The target was the TY-Chap C-terminal domain-containing protein from Gordonia.

Target sequence: MEYRNQLESLMTLTAEQVDQACAGERINALVTLCYDEYLELRELAEEERANDADDRYAFYLQEASAWRDTARLLREIQAGGAATERAARSA

Starting nanobody, numbered sequentially along the chain: QVQLQESGGGLVQPGGSLRLSCAASGFTIRNQNMSWVRQAPGEGREWVSVITARDGDTYYVDSVKGRFTIARDNVKNTLYLLMDSLKSDDTAVYYCAKGRSGRWDIDADYWGQGTQVTVSS

Modelled complex:
């Protein structure tokens, strides 16, 4: 529930992907997507720094950061699901 | 269907001002990175400005900083480019562009048909 709001505020994943993430579905695939987007945007940022394009560099870094933060949230959801599963089994 | 329609271009003298509009349909501009890109005769496309979906932050190419302002009206679903202190180097066809969800680059998903801006004395 709290994760949904955080994922939506980052404006990276689609609404369907947020639904999947909050249901604990396809987390590994979504994390892979986030890392792919992050790396592509970091590469674009590096190109703009080499061309002395400060605003484009800052834009790409900000967008890359949002994908990295999305991956972090997805890992938290995944870890929380694993902890809940372990607790259920030990009961 | 996604559509972008630019307008507001024209002939203007150096030092003049124009306001470009981009009416969007088929999607909500609040949820997308939106940008202006221009193409001068015989040149490649040049990124001009972007406004982000997440925070509404704005970014500009150095040659237009302090002269151009990107803005959006989420009620009218319309993107604007306010252009002041126009120079002959600003002569180009101006396109608005829609980025992919949560991301923008020069490979935007959709482009408008463009509006011509001509700055000449």
């Amino acid at each position: 529930m709290e994760y949904r709001n955080q994922l939506e505020s980052l404006m990276t994943l689609t609404a369907e992907q947020v639904d999947q993430a909050c249901a604990g579905e396809r987390i590994n695939a979504l994390v892979t997507l986030c890392y792919d987007e992050y790396l592509e945007l970091r590469e674009l940022a590096e190109e703009e720094r080499a061309n002395d394009a400060d605003d484009r560099y800052a834009f790409y870094l900000q967008e890359a950061s949002a994908w990295r933060d999305t991956a972090r949230l997805l890992r938290e959801i995944q870890a929380g699901g694993a902890a809940t599963e372990r607790a259920a089994r030990s009961a | 269907q996604v559509q972008l329609q630019e307008s507001g271009g024209g002939l203007v003298q150096p030092g003049g001002s124009l306001r470009l509009s981009c009416a969007a349909s088929g999607f909500t501009i609040r949820n997308q990175n939106m940008s202006w890109v221009r193409q001068a005769p015989g040149e490649g496309r040049e990124w001009v400005s972007v406004i982000t979906a997440r925070d509404g932050d704005t970014y500009y190419v150095d040659s237009v900083k302090g002269r151009f302002t990107i803005a959006r009206d989420n009620v009218k679903n319309t993107l604007y480019l306010l252009m002041d202190s126009l120079k002959s180097d600003d002569t180009a066809v101006y396109y608005c562009a829609k980025g992919r969800s949560g991301r923008w680059d020069i490979d935007a998903d959709y482009w408008g048909q463009g509006t011509q801006v001509t700055v000449s004395s």

All structures described here were predicted, and the binding outcomes were computed from their interfaces rather than measured.

## Design 1: W104L

W104L replaced a CDR3 tryptophan that only grazed target Leu41 and Phe59. With this substitution, the binder was predicted to grip the target far better. Leu104 packed against target Arg56, Phe59 and Tyr60 and made a backbone hydrogen bond to that tyrosine, while binder Arg54 gained contact with target Ala66. The smaller leucine probably fitted where the bulky indole could not. This design became the baseline.

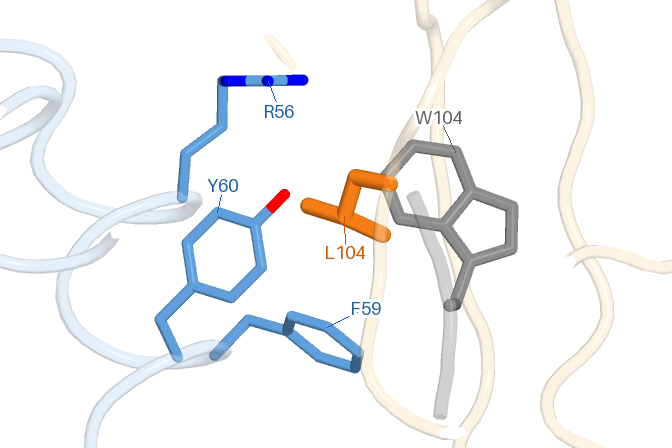
W104L with target Arg56, Phe59 and Tyr60 in blue, the old side chain in gray overlaid on the new pose, and the new one in orange. Here and below, any dashes link polar atoms that lie close in one sampled model; a bond that most other predictions lack is treated as absent in the text.

## Design 2: R54Y/R103G

R54Y/R103G replaced two arginines. In CDR2, Arg54 had packed against target Leu10 and Ala66, hydrogen-bonded to Gln62 and the Leu10 backbone, and formed a salt bridge with Glu63. In CDR3, Arg103 had paired with target Glu37 and Glu40 and rested on Leu41.

For this pair, predicted binding got far worse, and the baseline stood. No reliable pose emerged. Losing positive charge opposite the glutamates was a plausible cause, though neither substitution was isolated.

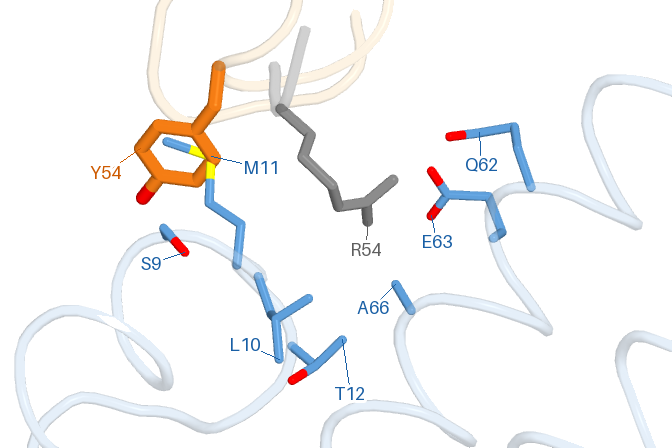
R54Y overlaid on the baseline pose, near target Leu10, Gln62, Glu63 and Ala66.

## Design 3: R54Y/G102E

R54Y/G102E removed the arginine paired with target Glu63 and replaced CDR3 Gly102, which had lightly touched target Leu41, Phe59, Tyr60 and Glu63. The variant was expected to bind much less strongly and was dropped. It could not be placed with confidence. Either the lost salt bridge or a new carboxylate near target Glu63 could have been responsible.

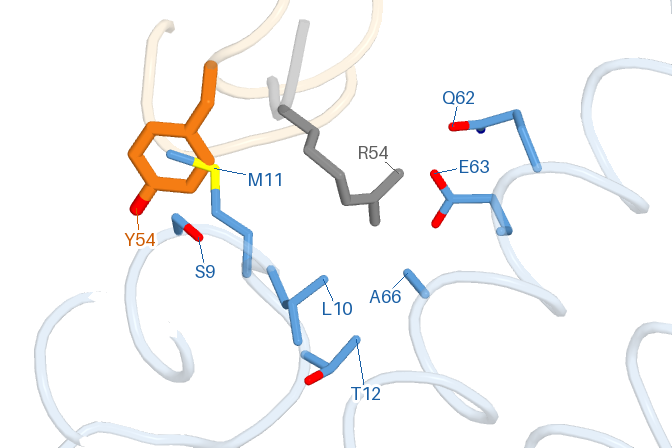
R54Y superimposed on the baseline pose, beside target Leu10, Gln62 and Glu63.

## Design 4: R30S

R30S shortened a CDR1 arginine that only brushed target Met11. The computed consequence was greatly weakened binding, so Arg30 stayed. Ser30 brushed the same methionine, while target Gln62 lost its hydrogen bond to binder Arg54 and gained one to binder Tyr59. These small contact changes did not explain so large a drop.

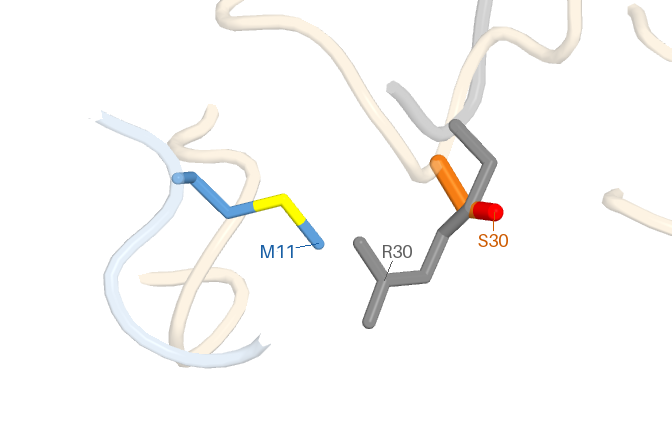
R30S beside target Met11.

## Design 5: N33S

N33S changed a CDR1 asparagine that lay against target Phe59 and hydrogen-bonded to Glu63. The substitution sharply weakened predicted binding and was discarded. The resulting pose was too uncertain to read. Serine can also donate a hydrogen bond, but it may have been too short to reach the glutamate while staying against the ring.

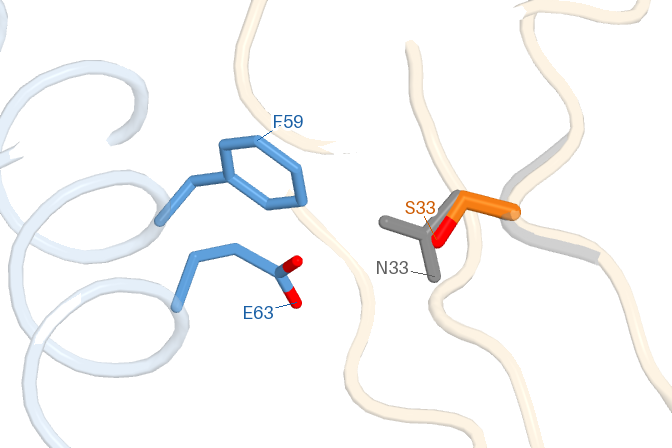
N33S overlaid on the baseline pose, with target Phe59 and Glu63.

## Design 6: N33D/T52I

N33D/T52I altered two neighbours of target Phe59: Asn33, which also bonded to target Glu63, and Thr52 in CDR2. With both substitutions, the binder's modelled grip was far worse, and neither was kept. No dependable pose was found. Aspartate would have put a negative charge beside Glu63 in place of a hydrogen-bond donor, and isoleucine might have crowded Phe59, but the effects could not be separated.

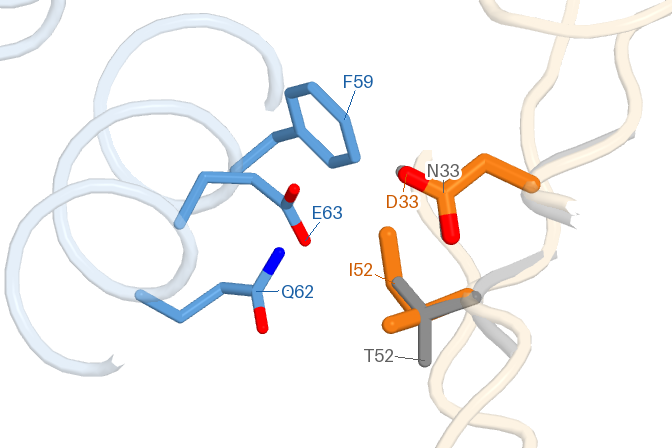
N33D/T52I overlaid on the baseline pose, with target Phe59, Gln62 and Glu63.

## Design 7: A53V/R103Q

A53V/R103Q enlarged CDR2 Ala53, which sat against target Met11, and neutralised Arg103, the partner of target Glu37 and Glu40. Here predicted binding got far worse, leaving the baseline unchanged.

Val53 still packed against target Met11, but Gln103 made no salt bridges and only skimmed target Phe59. The hydrogen bonds from binder Arg54 to target Gln62 and from binder Leu104 to target Tyr60 also disappeared. The contacts suggested that the lost charge mattered, without excluding a cost from valine.

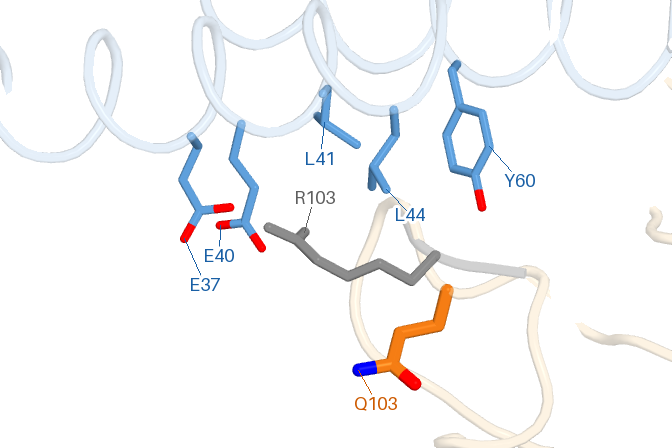
R103Q with target Glu37, Glu40, Leu41, Leu44 and Tyr60.

## Design 8: L104R

L104R put a long, charged side chain where leucine had packed against target Arg56, Phe59 and Tyr60. This variant was predicted to bind far less strongly, so leucine remained. The pose shifted, Arg104 lay against target Leu44 instead, and binder Arg54 lost its hydrogen bond to target Gln62. A site lined by two aromatic rings and an arginine probably suited a compact, nonpolar residue better than another positive charge.

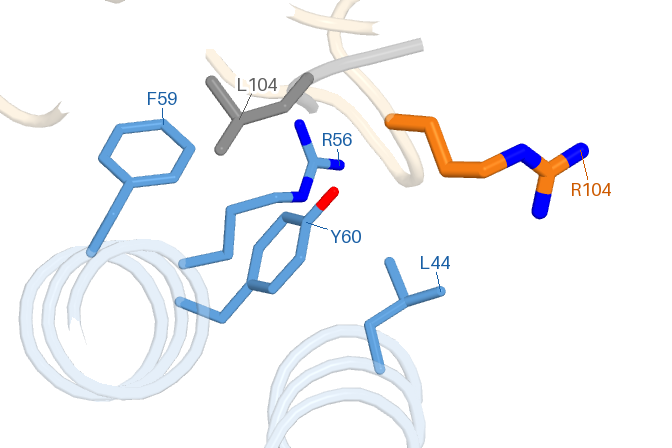
L104R with target Leu44, Arg56, Phe59 and Tyr60.

## Design 9: Y59S/R103K

Y59S/R103K removed the CDR2 tyrosine covering target Asp55, Ala58 and Phe59, and exchanged the arginine at target Glu37 and Glu40 for lysine. The predicted consequence was much weaker binding, and the pair was set aside. The binder's placement was uncertain. Keeping a positive charge was not enough in this combination: serine offered little packing surface, and lysine may have spanned two carboxylates less well than arginine's broad guanidinium group.

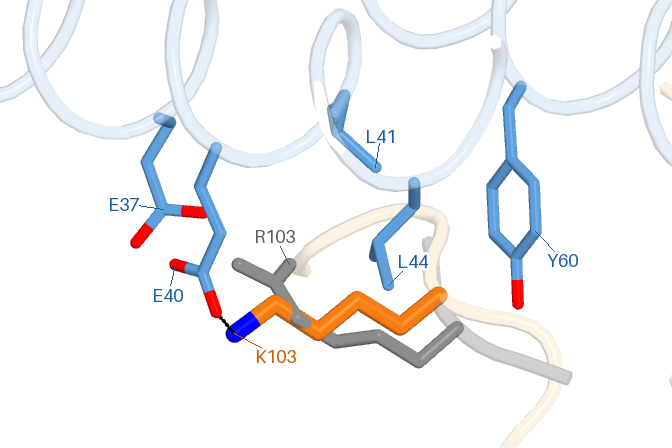
R103K with target Glu37, Glu40 and Leu41.

## Design 10: R54G/L104I

R54G/L104I deleted the side chain linking target Leu10, Gln62 and Glu63, and swapped the leucine against target Arg56, Phe59 and Tyr60 for its isomer. Together they greatly weakened computed binding, so the baseline held. No trustworthy pose remained. Glycine could supply none of arginine's side-chain bonds and may have loosened CDR2. Whether isoleucine alone would have been tolerated stayed unknown.

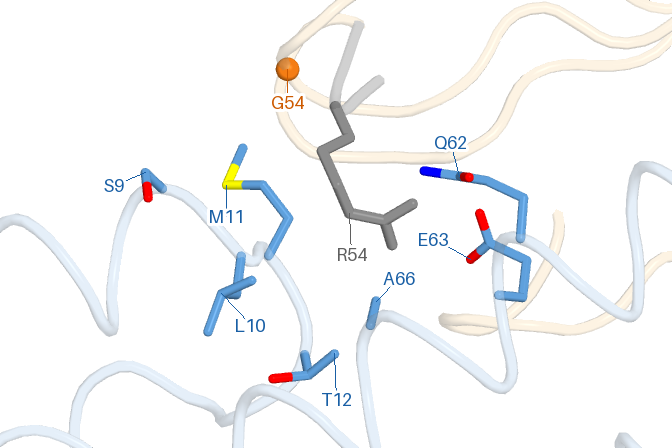
R54G with target Leu10, Gln62, Glu63 and Ala66.

## Design 11: Q32N/T52V

Q32N/T52V shortened CDR1 Gln32, which had no consistent target contact, and replaced the hydroxyl of Thr52, next to target Phe59, with a methyl group. With this pair, the binder was predicted to grip the target better.

Val52 packed against both Phe59 and Gln62 of the target, while Asn32 still made no lasting contact. A nonpolar residue of threonine's shape plausibly suited the aromatic ring, although an indirect contribution from Asn32 could not be excluded. Both substitutions joined W104L in the baseline.

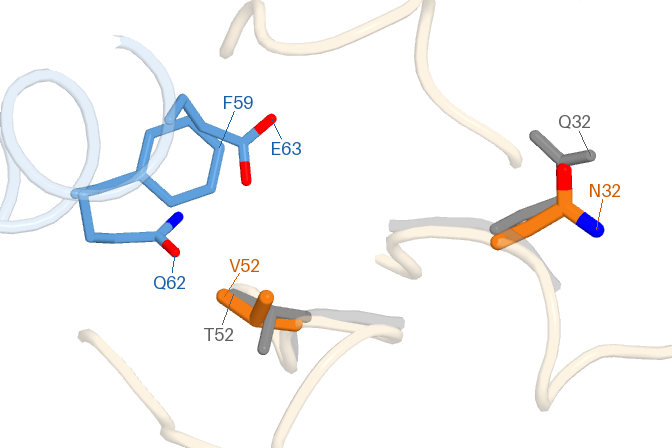
Q32N/T52V with target Phe59, Gln62 and Glu63.

## Design 12: R54Y/R103Y

R54Y/R103Y put tyrosines in place of Arg54, which engaged target Leu10, Gln62 and Glu63, and Arg103, which engaged target Glu37, Glu40 and Leu41. Against the new baseline, modelled binding got far worse, and both arginines were retained. The complex had no convincing pose. Tyrosine can pack and hydrogen-bond, but its neutral ring probably could not replace the salt bridges at one or both sites.

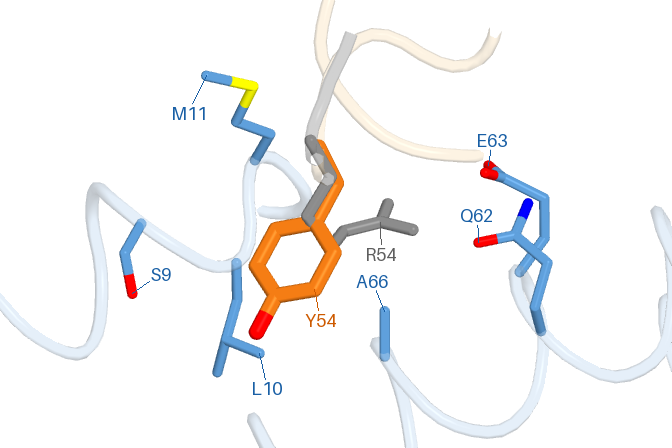
R54Y overlaid on the baseline pose, with target Leu10, Gln62 and Glu63.

## Design 13: R30F/A53W

R30F/A53W introduced aromatic rings at Arg30 and Ala53, both of which made only glancing contact with target Met11 in this baseline. The variant was expected to bind much less strongly and was not carried forward. Its contacts could not be assigned reliably. Tryptophan may have been too large beside binder Arg54, and replacing Arg30 had already proved costly in R30S, so either change could have contributed.

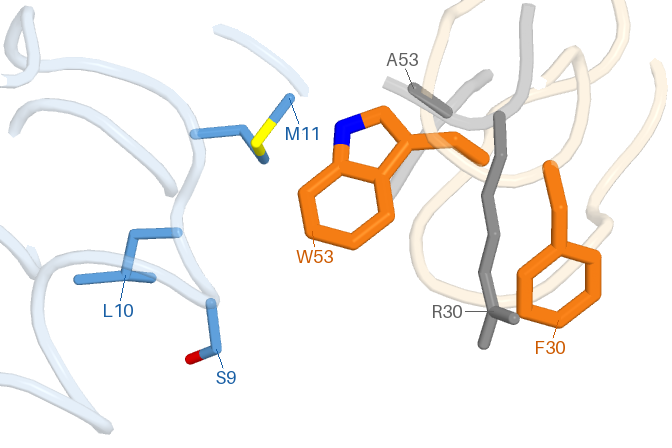
R30F/A53W with target Ser9, Leu10 and Met11.

## Design 14: L104K

L104K replaced the leucine nestled against target Arg56, Phe59 and Tyr60. The computed consequence was weakened binding, and the baseline stood. Lys104 kept the backbone hydrogen bond to target Tyr60 but lost the packing. As with arginine, a flexible, charged side chain seemed a poor match for this site, and the backbone bond apparently could not compensate.

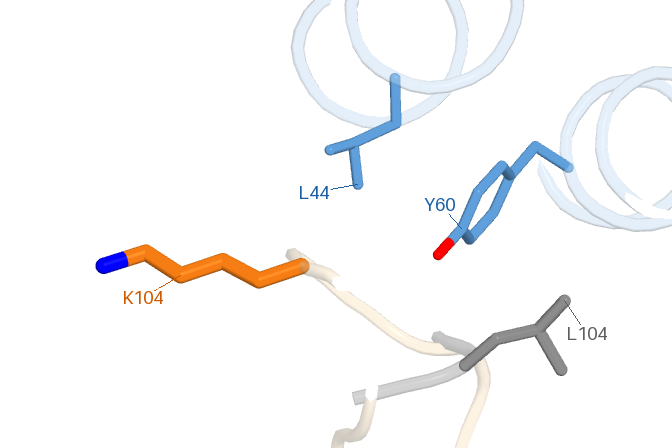
L104K with target Leu44 and Tyr60, the old binder overlaid on the new pose.

## Design 15: V52I/Y59T

V52I/Y59T enlarged the valine touching target Phe59 and Gln62 and shrank the tyrosine lying across target Asp55, Ala58 and Phe59. The pair severely weakened predicted binding and was dropped. No pose was secure enough to interpret. Crowding by isoleucine and loss of the tyrosine ring were both plausible causes, and as in N33D/T52I, the effect of Ile52 was not isolated.

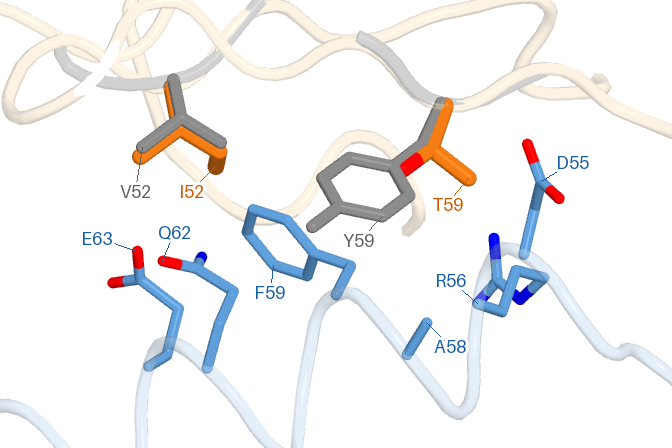
V52I/Y59T overlaid on the baseline pose, with target Asp55, Ala58, Phe59 and Gln62.

## Design 16: Y59A

Y59A cut the tyrosine against target Asp55, Ala58 and Phe59 back to a methyl group. With this substitution alone, the binder's predicted grip was far worse, so Tyr59 stayed. The variant could not be positioned confidently. The broad ring probably supplied packing that a small residue could not, consistent with the paired designs carrying serine or threonine here.

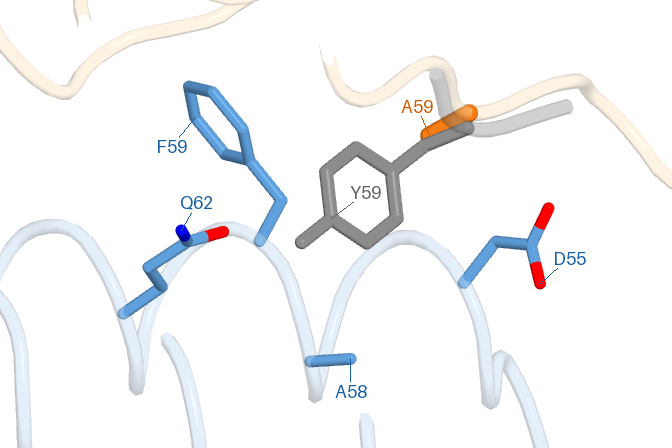
Y59A with target Asp55, Ala58, Phe59 and Gln62.

## Design 17: G102Y

G102Y added a large ring at the CDR3 glycine that skirted target Leu41, Phe59, Tyr60 and Glu63. In this case predicted binding got worse, and glycine was kept. Tyr102 only grazed target Tyr60, and neighbouring binder Arg103 lost its salt bridge to target Glu37. Glycine's small size or backbone freedom may have helped the loop position that arginine.

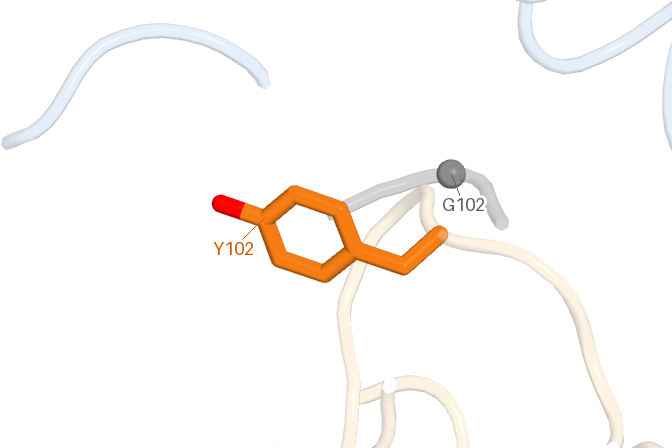
G102Y, with the old binder overlaid on the new pose.

## The final design and what the predictions favored

The best design was Q32N/T52V/W104L, from design 11, which was predicted to bind far better than the starting nanobody.

Final sequence: QVQLQESGGGLVQPGGSLRLSCAASGFTIRNNNMSWVRQAPGEGREWVSVIVARDGDTYYVDSVKGRFTIARDNVKNTLYLLMDSLKSDDTAVYYCAKGRSGRLDIDADYWGQGTQVTVSS

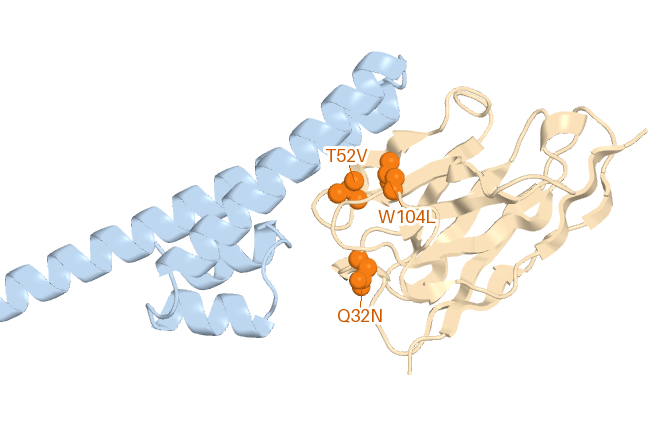
The whole final complex, with the target pale blue, the binder pale orange and the Q32N/T52V/W104L side chains as orange spheres.

The predictions favored close, largely nonpolar packing around target Phe59, supplied by binder Val50, Val52, Tyr59 and Leu104. Size mattered at these positions: leucine outperformed tryptophan at 104, whereas tyrosine far outperformed alanine at 59. Valine at 52 was favored in company with Asn32.

Around this core, they favored arginines facing the target's glutamates, with binder Arg54 at Glu63 and binder Arg103 at Glu37 and Glu40. Arg54 also hydrogen-bonded to target Gln62 and the Leu10 backbone. Every design lacking either arginine fared far worse, though each carried two substitutions. The framework added contacts that were never varied: binder Trp47 against target Arg56, and a backbone hydrogen bond from binder Tyr60 and a salt bridge from binder Lys65, both to target Asp55.

On the binder, the predictions argued against positive charge at 104, small residues at 59, bulk at Gly102 and removal of either salt-bridging arginine. They also favored keeping Arg30 and Asn33. Neither was among the main contacts of the final complex, yet replacing either with serine had been very costly.